# Designing a minibinder against a DUF374 domain-containing protein

The binder covers a surface of helices and loops on a bacterial DUF374 domain-containing protein, where hydrophobic side chains lie among several arginines. The starting design is a three-helix minibinder of 67 residues.

Target sequence: MKFVVEGSEYQESTWTAGEPVVFITWHGRLLPLLYLYRGRGIVMLVSQHRDGEYLTRLGTKLGYDAVRGSSTRGGFPALRELVRKVRGGRSLAITPDGPQGPREKVKPGALQVARVTGAPVIPVMAGANRAWWVEGWDRFLIPKPFATVRVAIGEPLRIPRDSSLRDLECEAQAIESQLQRLKAQVDS

Starting binder: DIHEEIIFLLFDAEDLAEEYGYEEAFDRILSIYEKAGDNIEALEYVKKELEKLLKILKKEKKKKESQ

Predicted starting complex, target first:
Amino acid sequence: MKFVVEGSEYQESTWTAGEPVVFITWHGRLLPLLYLYRGRGIVMLVSQHRDGEYLTRLGTKLGYDAVRGSSTRGGFPALRELVRKVRGGRSLAITPDGPQGPREKVKPGALQVARVTGAPVIPVMAGANRAWWVEGWDRFLIPKPFATVRVAIGEPLRIPRDSSLRDLECEAQAIESQLQRLKAQVDS
Amino acid sequence: DIHEEIIFLLFDAEDLAEEYGYEEAFDRILSIYEKAGDNIEALEYVKKELEKLLKILKKEKKKKESQ
Repeated sequence: MKFVVEGSEYQESTWTAGEPVVFITWHGRLLPLLYLYRGRGIVMLVSQHRDGEYLTRLGTKLGYDAVRGSSTRGGFPALRELVRKVRGGRSLAITPDGPQGPREKVKPGALQVARVTGAPVIPVMAGANRAWWVEGWDRFLIPKPFATVRVAIGEPLRIPRDSSLRDLECEAQAIESQLQRLKAQVDS
Repeated sequence: DIHEEIIFLLFDAEDLAEEYGYEEAFDRILSIYEKAGDNIEALEYVKKELEKLLKILKKEKKKKESQ
């Protein structure tokens, strides 16, 4: 499996320079990115849903830690723990469309950790020229053997601590648009 | 969505409650929220209590800034 990465400069001035960041991508595009960013001590937000058990086990083998919970209903404890992880120097990976969707919609709650900590949000997207697509709400991408995986990294965004909930909803829409643009880039 | 409003308010209140000594009040509200599930009456109660706490906390912050 070969990786072709575009936009590395956006993570070099932040994450690579030692700043904790919040990586964000669609749930259905997570797998090749888990491989690319393995062994870096990134913390994932993983739902308590049954599929989350599999993802947690895979992520642990690839050098990730996991916080179990939701970014929405009843999710404050998990988000609180993620805030503690970021304040302690860890970077995060969050799929803002969650395990149950709606697919490819950014829920504003997914951005709370970035707002509270000041950590930059880095949108990242992956596509493959040869893939299995698992049917479901998220249309999950699995790269075939010998596939070329394209990865696009987007411009970091910071959410001011004093943002209103309405501001956060606007930021969510902006990030959603950016993720769709990156998706078109990697699927082209 | 009322859950997103409540989570937003919880994050605004948590640091201030710790700073100004209102952790017990904050924790009591959080405990109610954790038990509320989708009960709209309980969720509305939680939201109102968070708004009251935030009003107190912001008043405490203003007092300190004017000293």

Each step modifies the incumbent, the best design so far. Replacements are always in the binder, and every residue mentioned with a number above 67 is the target's. All structures and changes in binding are computed, not measured.

## 1. p.Glu14Tyr/p.Leu30Met

Glu14, in helix 1, forms a salt bridge with target Arg80; Leu30, in helix 2, rests against target Phe76. This variant is predicted to bind far worse and is discarded.

Tyr14 lies against Phe76 and Arg80, and Met30 still meets Phe76. The salt bridge disappears, as do binder Ile7's contact with Phe76 and Phe11's with Arg80. Lost charge pairing and crowding are plausible causes, but the replacements cannot be separated.

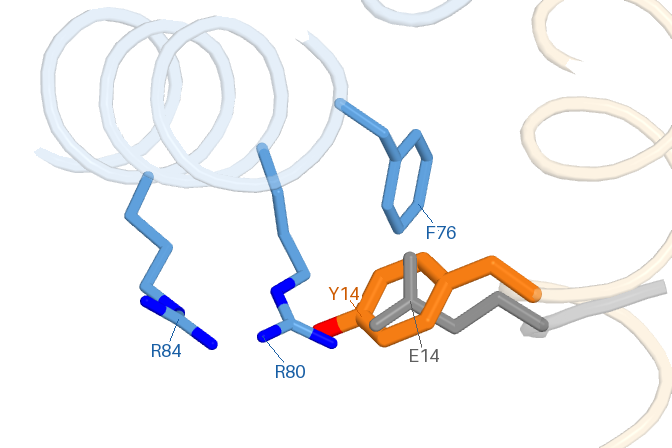
Replacement p.Glu14Tyr near Phe76, Arg80 and Arg84, with the old side chain gray, the new one orange and target residues blue. In every panel, a dashed line is a polar contact in that particular model; the description keeps to bonds found in a majority of the models.

## 2. p.Asp12Tyr

Asp12, in helix 1, forms salt bridges with target Arg115 and Arg161. In the model, the variant falls far short of the incumbent.

Tyr12 only grazes Arg115, and binder Phe11 loses its backbone hydrogen bond to Arg161. A bulky ring apparently cannot substitute for a compact polar group that engages both arginines.

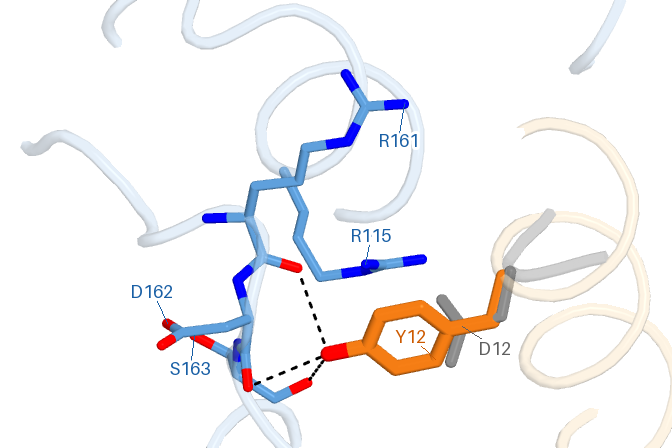
Replacement p.Asp12Tyr with target Arg115 and Arg161.

## 3. p.Phe11Tyr/p.Glu34Asp

Phe11, in helix 1, nestles among target Phe76, Leu79, Arg80, Val83, Gln112 and Val116. Glu34, in helix 2, brushes target Pro77. The prediction is a severe impairment.

No reliable binding geometry emerges, so new contacts cannot be described. Burying a hydroxyl in a largely hydrophobic pocket may be costly, although Asp34 could contribute.

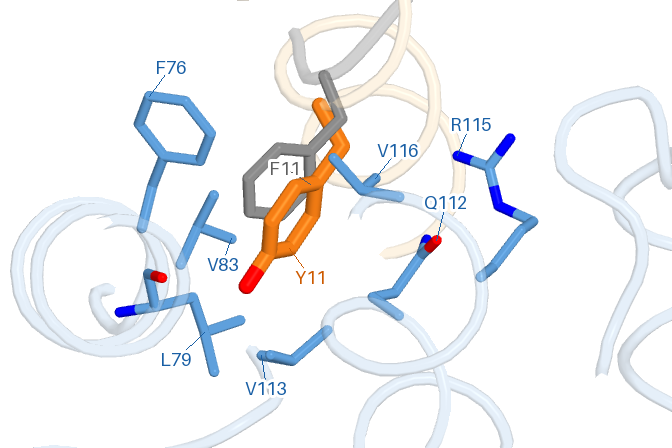
Replacement p.Phe11Tyr with target Phe76, Leu79, Val83 and Val116.

## 4. p.Phe8Leu/p.Ala42Val

Phe8, in helix 1, touches target Arg115, Ser164, Leu165 and Leu168. Ala42, in helix 3, has no stable target contact. The pair is a large loss for predicted binding.

Leu8 keeps those neighbours except Leu168, binder Ile7 reaches Gln112, and Val42 stays off the target. A flat ring may suit position 8 better than a branched chain, though this step does not isolate that change.

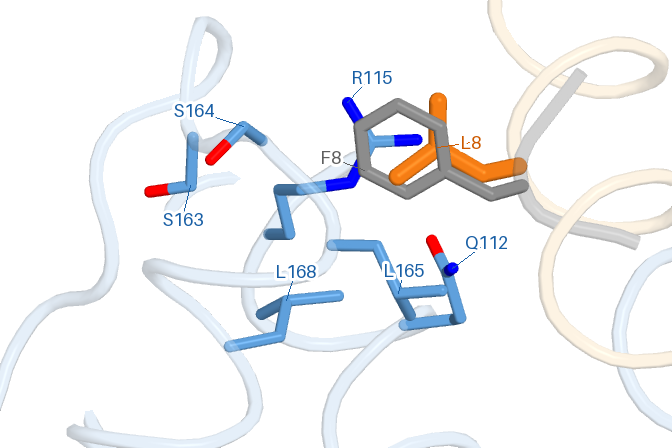
Replacement p.Phe8Leu with target Arg115, Ser164, Leu165 and Leu168.

## 5. p.Phe11Glu/p.Asp38Asn

Phe11 occupies the hydrophobic pocket, while Asp38, in a loop, pairs with target Arg73. This variant is expected to bind much worse.

The binder adopts a different pose. Glu11 touches target Ala78 and Leu79 and hydrogen-bonds to the backbone of Leu79 and Arg80; Asn38 bonds to the backbone of Asp162. The pocket probably disfavors a charge, though both replacements could matter. The starting design remains the incumbent.

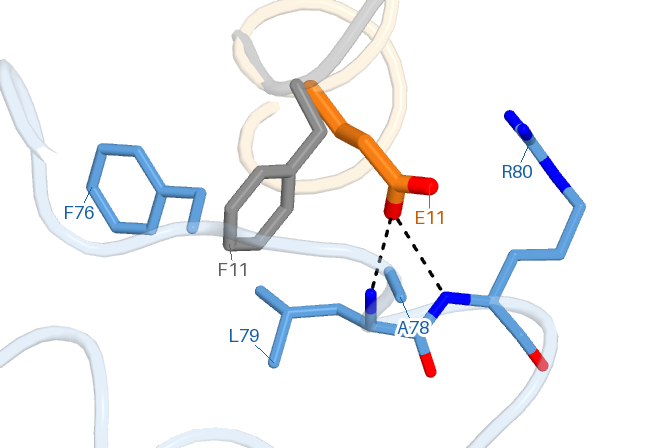
Replacement p.Phe11Glu, with the old binder laid onto the new pose, near target Phe76, Ala78, Leu79 and Arg80.

## 6. p.Phe8His

Phe8 lies against target Arg115, Ser164, Leu165 and Leu168 without hydrogen bonding. The variant outperforms the incumbent in the prediction and takes its place.

His8 gives up Leu168 but retains the other neighbours, adding hydrogen bonds to Gln112, Arg115 and the Ser163 backbone. Imidazole is both flat and polar, which likely suits this partly polar site.

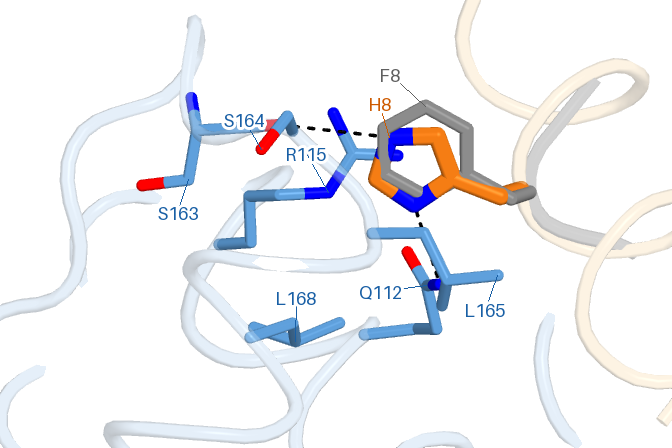
Replacement p.Phe8His with target Gln112, Arg115, Ser163 and Leu165.

## 7. p.Ala25Glu

Ala25, in helix 2, makes no lasting target contact. The computed result is a probable wash, so the incumbent stays.

Glu25 also misses the target, which likely explains the indifference. Binder His8 gains a hydrogen bond to the Leu165 backbone without evident benefit.

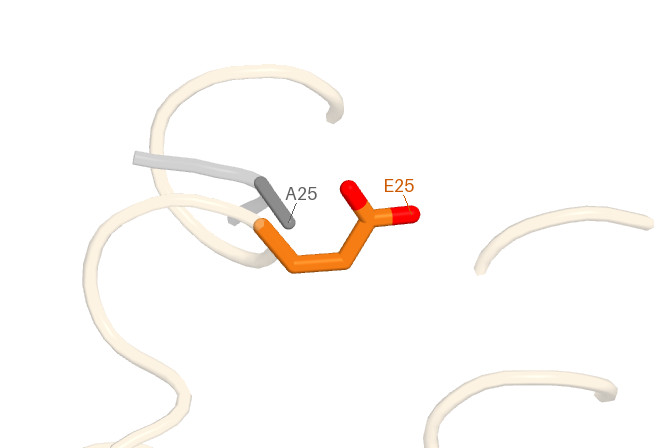
Replacement p.Ala25Glu, with no target residue close enough to draw.

## 8. p.Glu4Asp/p.Asp38Asn

Glu4, in helix 1, touches target Pro108 and sits near the like-charged Glu169. Asp38 forms its salt bridge with Arg73. Together the replacements are predicted to be binding-neutral, and neither is kept.

Asp4 leans on Leu165, and Asn38 scarcely reaches Arg73. Binder His8 trades its Arg115 hydrogen bond for one to the Leu165 backbone. Either these contacts matter little or their effects cancel.

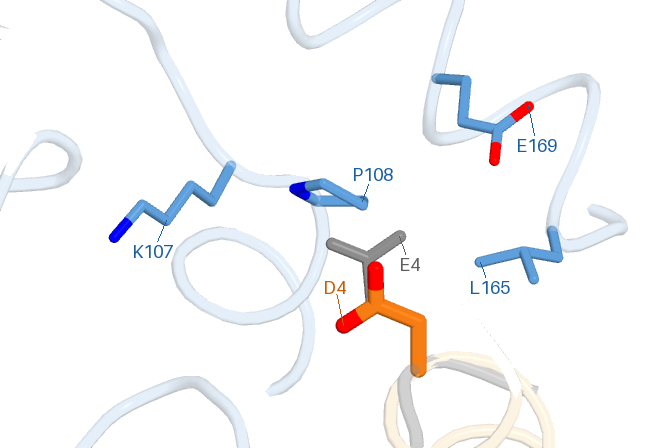
Replacement p.Glu4Asp with target Lys107, Pro108, Leu165 and Glu169.

## 9. p.Asp38Ser

Asp38 both rests against and pairs with target Arg73. This variant is predicted to bind about the same and is set aside.

Ser38 has no persistent target contact, while binder His8 bonds to the Leu165 backbone and Asp15 pairs with Arg161. The loop's salt bridge seems dispensable, perhaps because water competes for exposed charges.

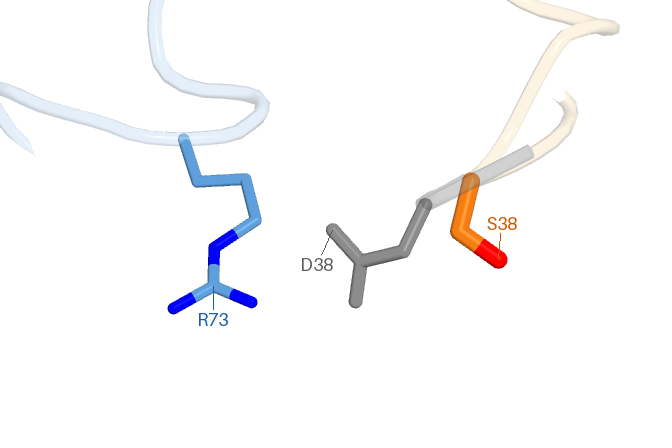
Replacement p.Asp38Ser with target Arg73.

## 10. p.Leu30Phe

Leu30 supports target Phe76 from helix 2. As modelled, the variant underperforms the incumbent and is dropped.

Phe30 still touches Phe76; binder Ile7 gains Thr72 and Gly75, and Asp15 pairs with Arg161. These contacts do not explain the decline, though the larger ring may fit less comfortably.

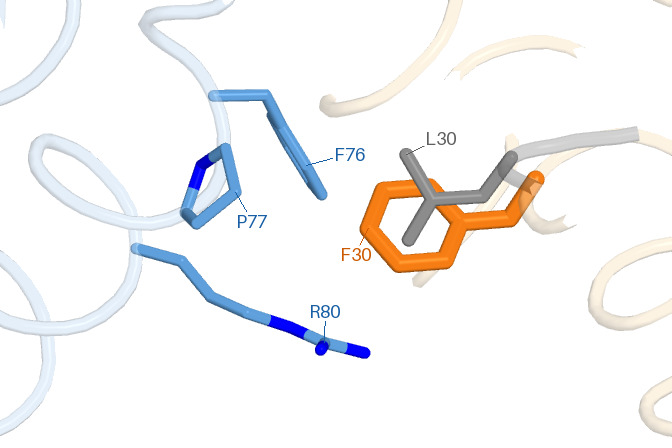
Replacement p.Leu30Phe with target Phe76, Pro77 and Arg80.

## 11. p.His3Tyr/p.Ala13Val

Both positions are in helix 1: His3 lies against target Arg73, and Ala13 has no regular target partner. The prediction is a probable improvement, and both replacements enter the incumbent.

Tyr3 keeps the Arg73 contact, and Val13 remains off the target. Binder Ile7 gains Thr72, Gly75 and Leu79, while the His8–Arg115 hydrogen bond and Asp15–Arg87 salt bridge disappear. Tyrosine may offer arginine a broader face, or valine may adjust the helix bundle; neither can be credited alone.

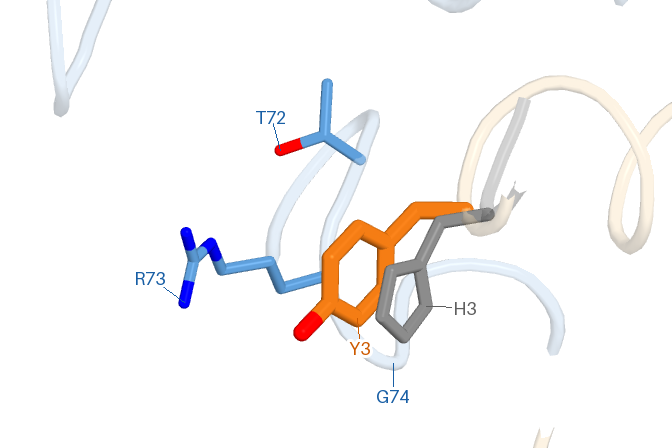
Replacement p.His3Tyr with target Thr72, Arg73 and Gly74.

## 12. p.Asp12Asn/p.Lys62Ala

Asp12 bridges target Arg115 and Arg161, whereas Lys62, in helix 3, has no steady partner on the target. The pair is neutral for predicted binding and is not retained.

Asn12 hydrogen-bonds to both arginines, and Ala62 stays clear. Set beside step 2, this suggests that compact size and hydrogen bonding matter more here than charge.

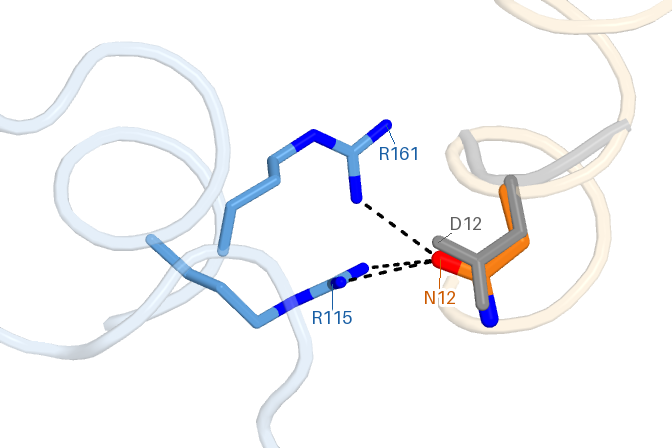
Replacement p.Asp12Asn with target Arg115 and Arg161.

## 13. p.Asp15Pro

Asp15, in helix 1, now pairs with target Arg161. The variant is expected to bind about as well, leaving the incumbent unchanged.

Pro15 hardly meets Arg161, so this salt bridge appears optional. Proline usually disrupts helices, and the contacts do not explain its tolerance here.

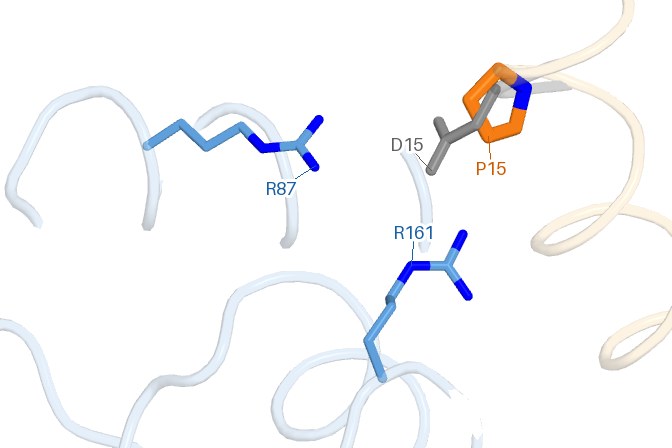
Replacement p.Asp15Pro with target Arg87 and Arg161.

## 14. p.Glu34Lys

Glu34 only skims target Pro77. In the prediction, the variant trails the incumbent and is rejected.

Lys34 finds no stable contact. Binder Tyr33 stops leaning on Gly74 and shifts a hydrogen bond from the Gly75 backbone to that of Gly74, while Ile7 loses Gln112. A positive charge may be unwelcome near this arginine-rich surface.

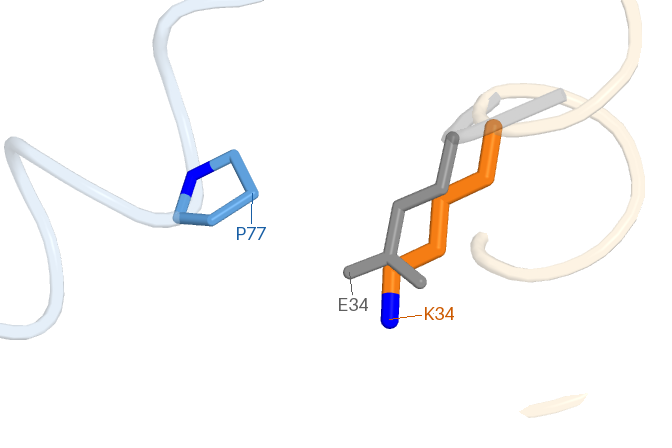
Replacement p.Glu34Lys with target Pro77.

## 15. p.Asp12Asn/p.Ala42Val

Asp12 pairs with target Arg115 and Arg161; Ala42 sits off the interface. The model indicates a probable wash, and the incumbent stands.

Asn12 again hydrogen-bonds to both arginines, and Val42 remains uninvolved. Valine's tolerance here points to Leu8 as the likelier cause of the loss in step 4.

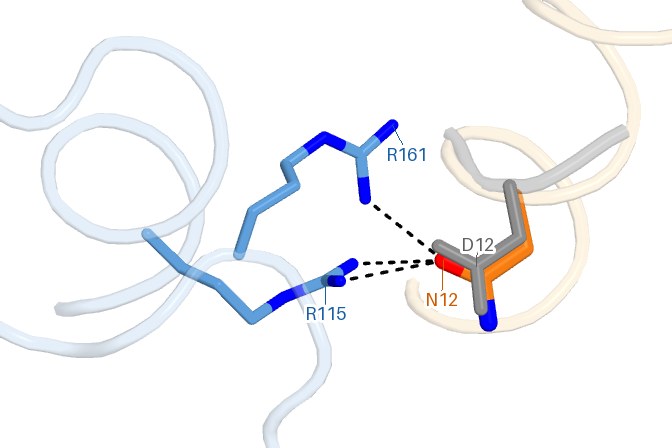
Replacement p.Asp12Asn, made alongside p.Ala42Val, with target Arg115 and Arg161.

## What this target wants

The best design comes from step 11 and carries p.His3Tyr/p.Phe8His/p.Ala13Val. It is predicted to bind far better than the start, with a confidently modelled interface.

Final binder: DIYEEIIHLLFDVEDLAEEYGYEEAFDRILSIYEKAGDNIEALEYVKKELEKLLKILKKEKKKKESQ

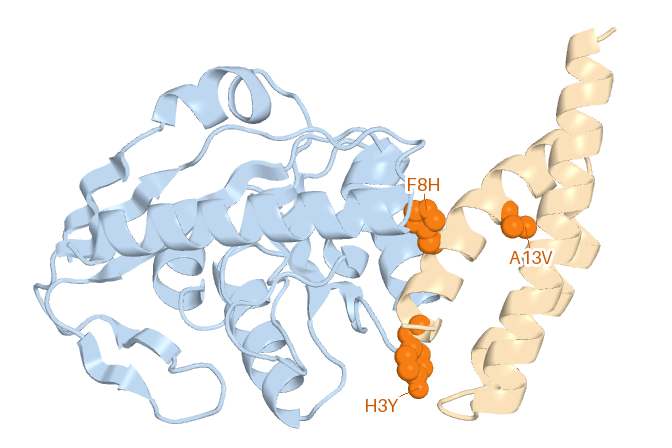
The final complex, with the target pale blue, the binder pale orange and side chains that differ from the start as orange spheres.

The predictions favor an interface carried by binder helix 1. It needs phenylalanine at position 11 for the hydrophobic pocket, histidine at 8 for a ring that hydrogen-bonds, and aspartate or asparagine at 12 for target Arg115 and Arg161. Tyr3 and Val13 are favored as a pair. Glu14 is worth keeping opposite target Arg80, as are Ile7 and the residues around target Phe76: Leu10, Phe26, Leu30 and Tyr33. Of these, only Leu30 is tested alone.

The salt bridges from binder positions 15 and 38 appear optional. The predictions argue against tyrosine at 12, phenylalanine at 30 and lysine at 34. On evidence from paired replacements, they also disfavor a hydroxyl or charge at 11, leucine at 8, and Tyr14 together with Met30.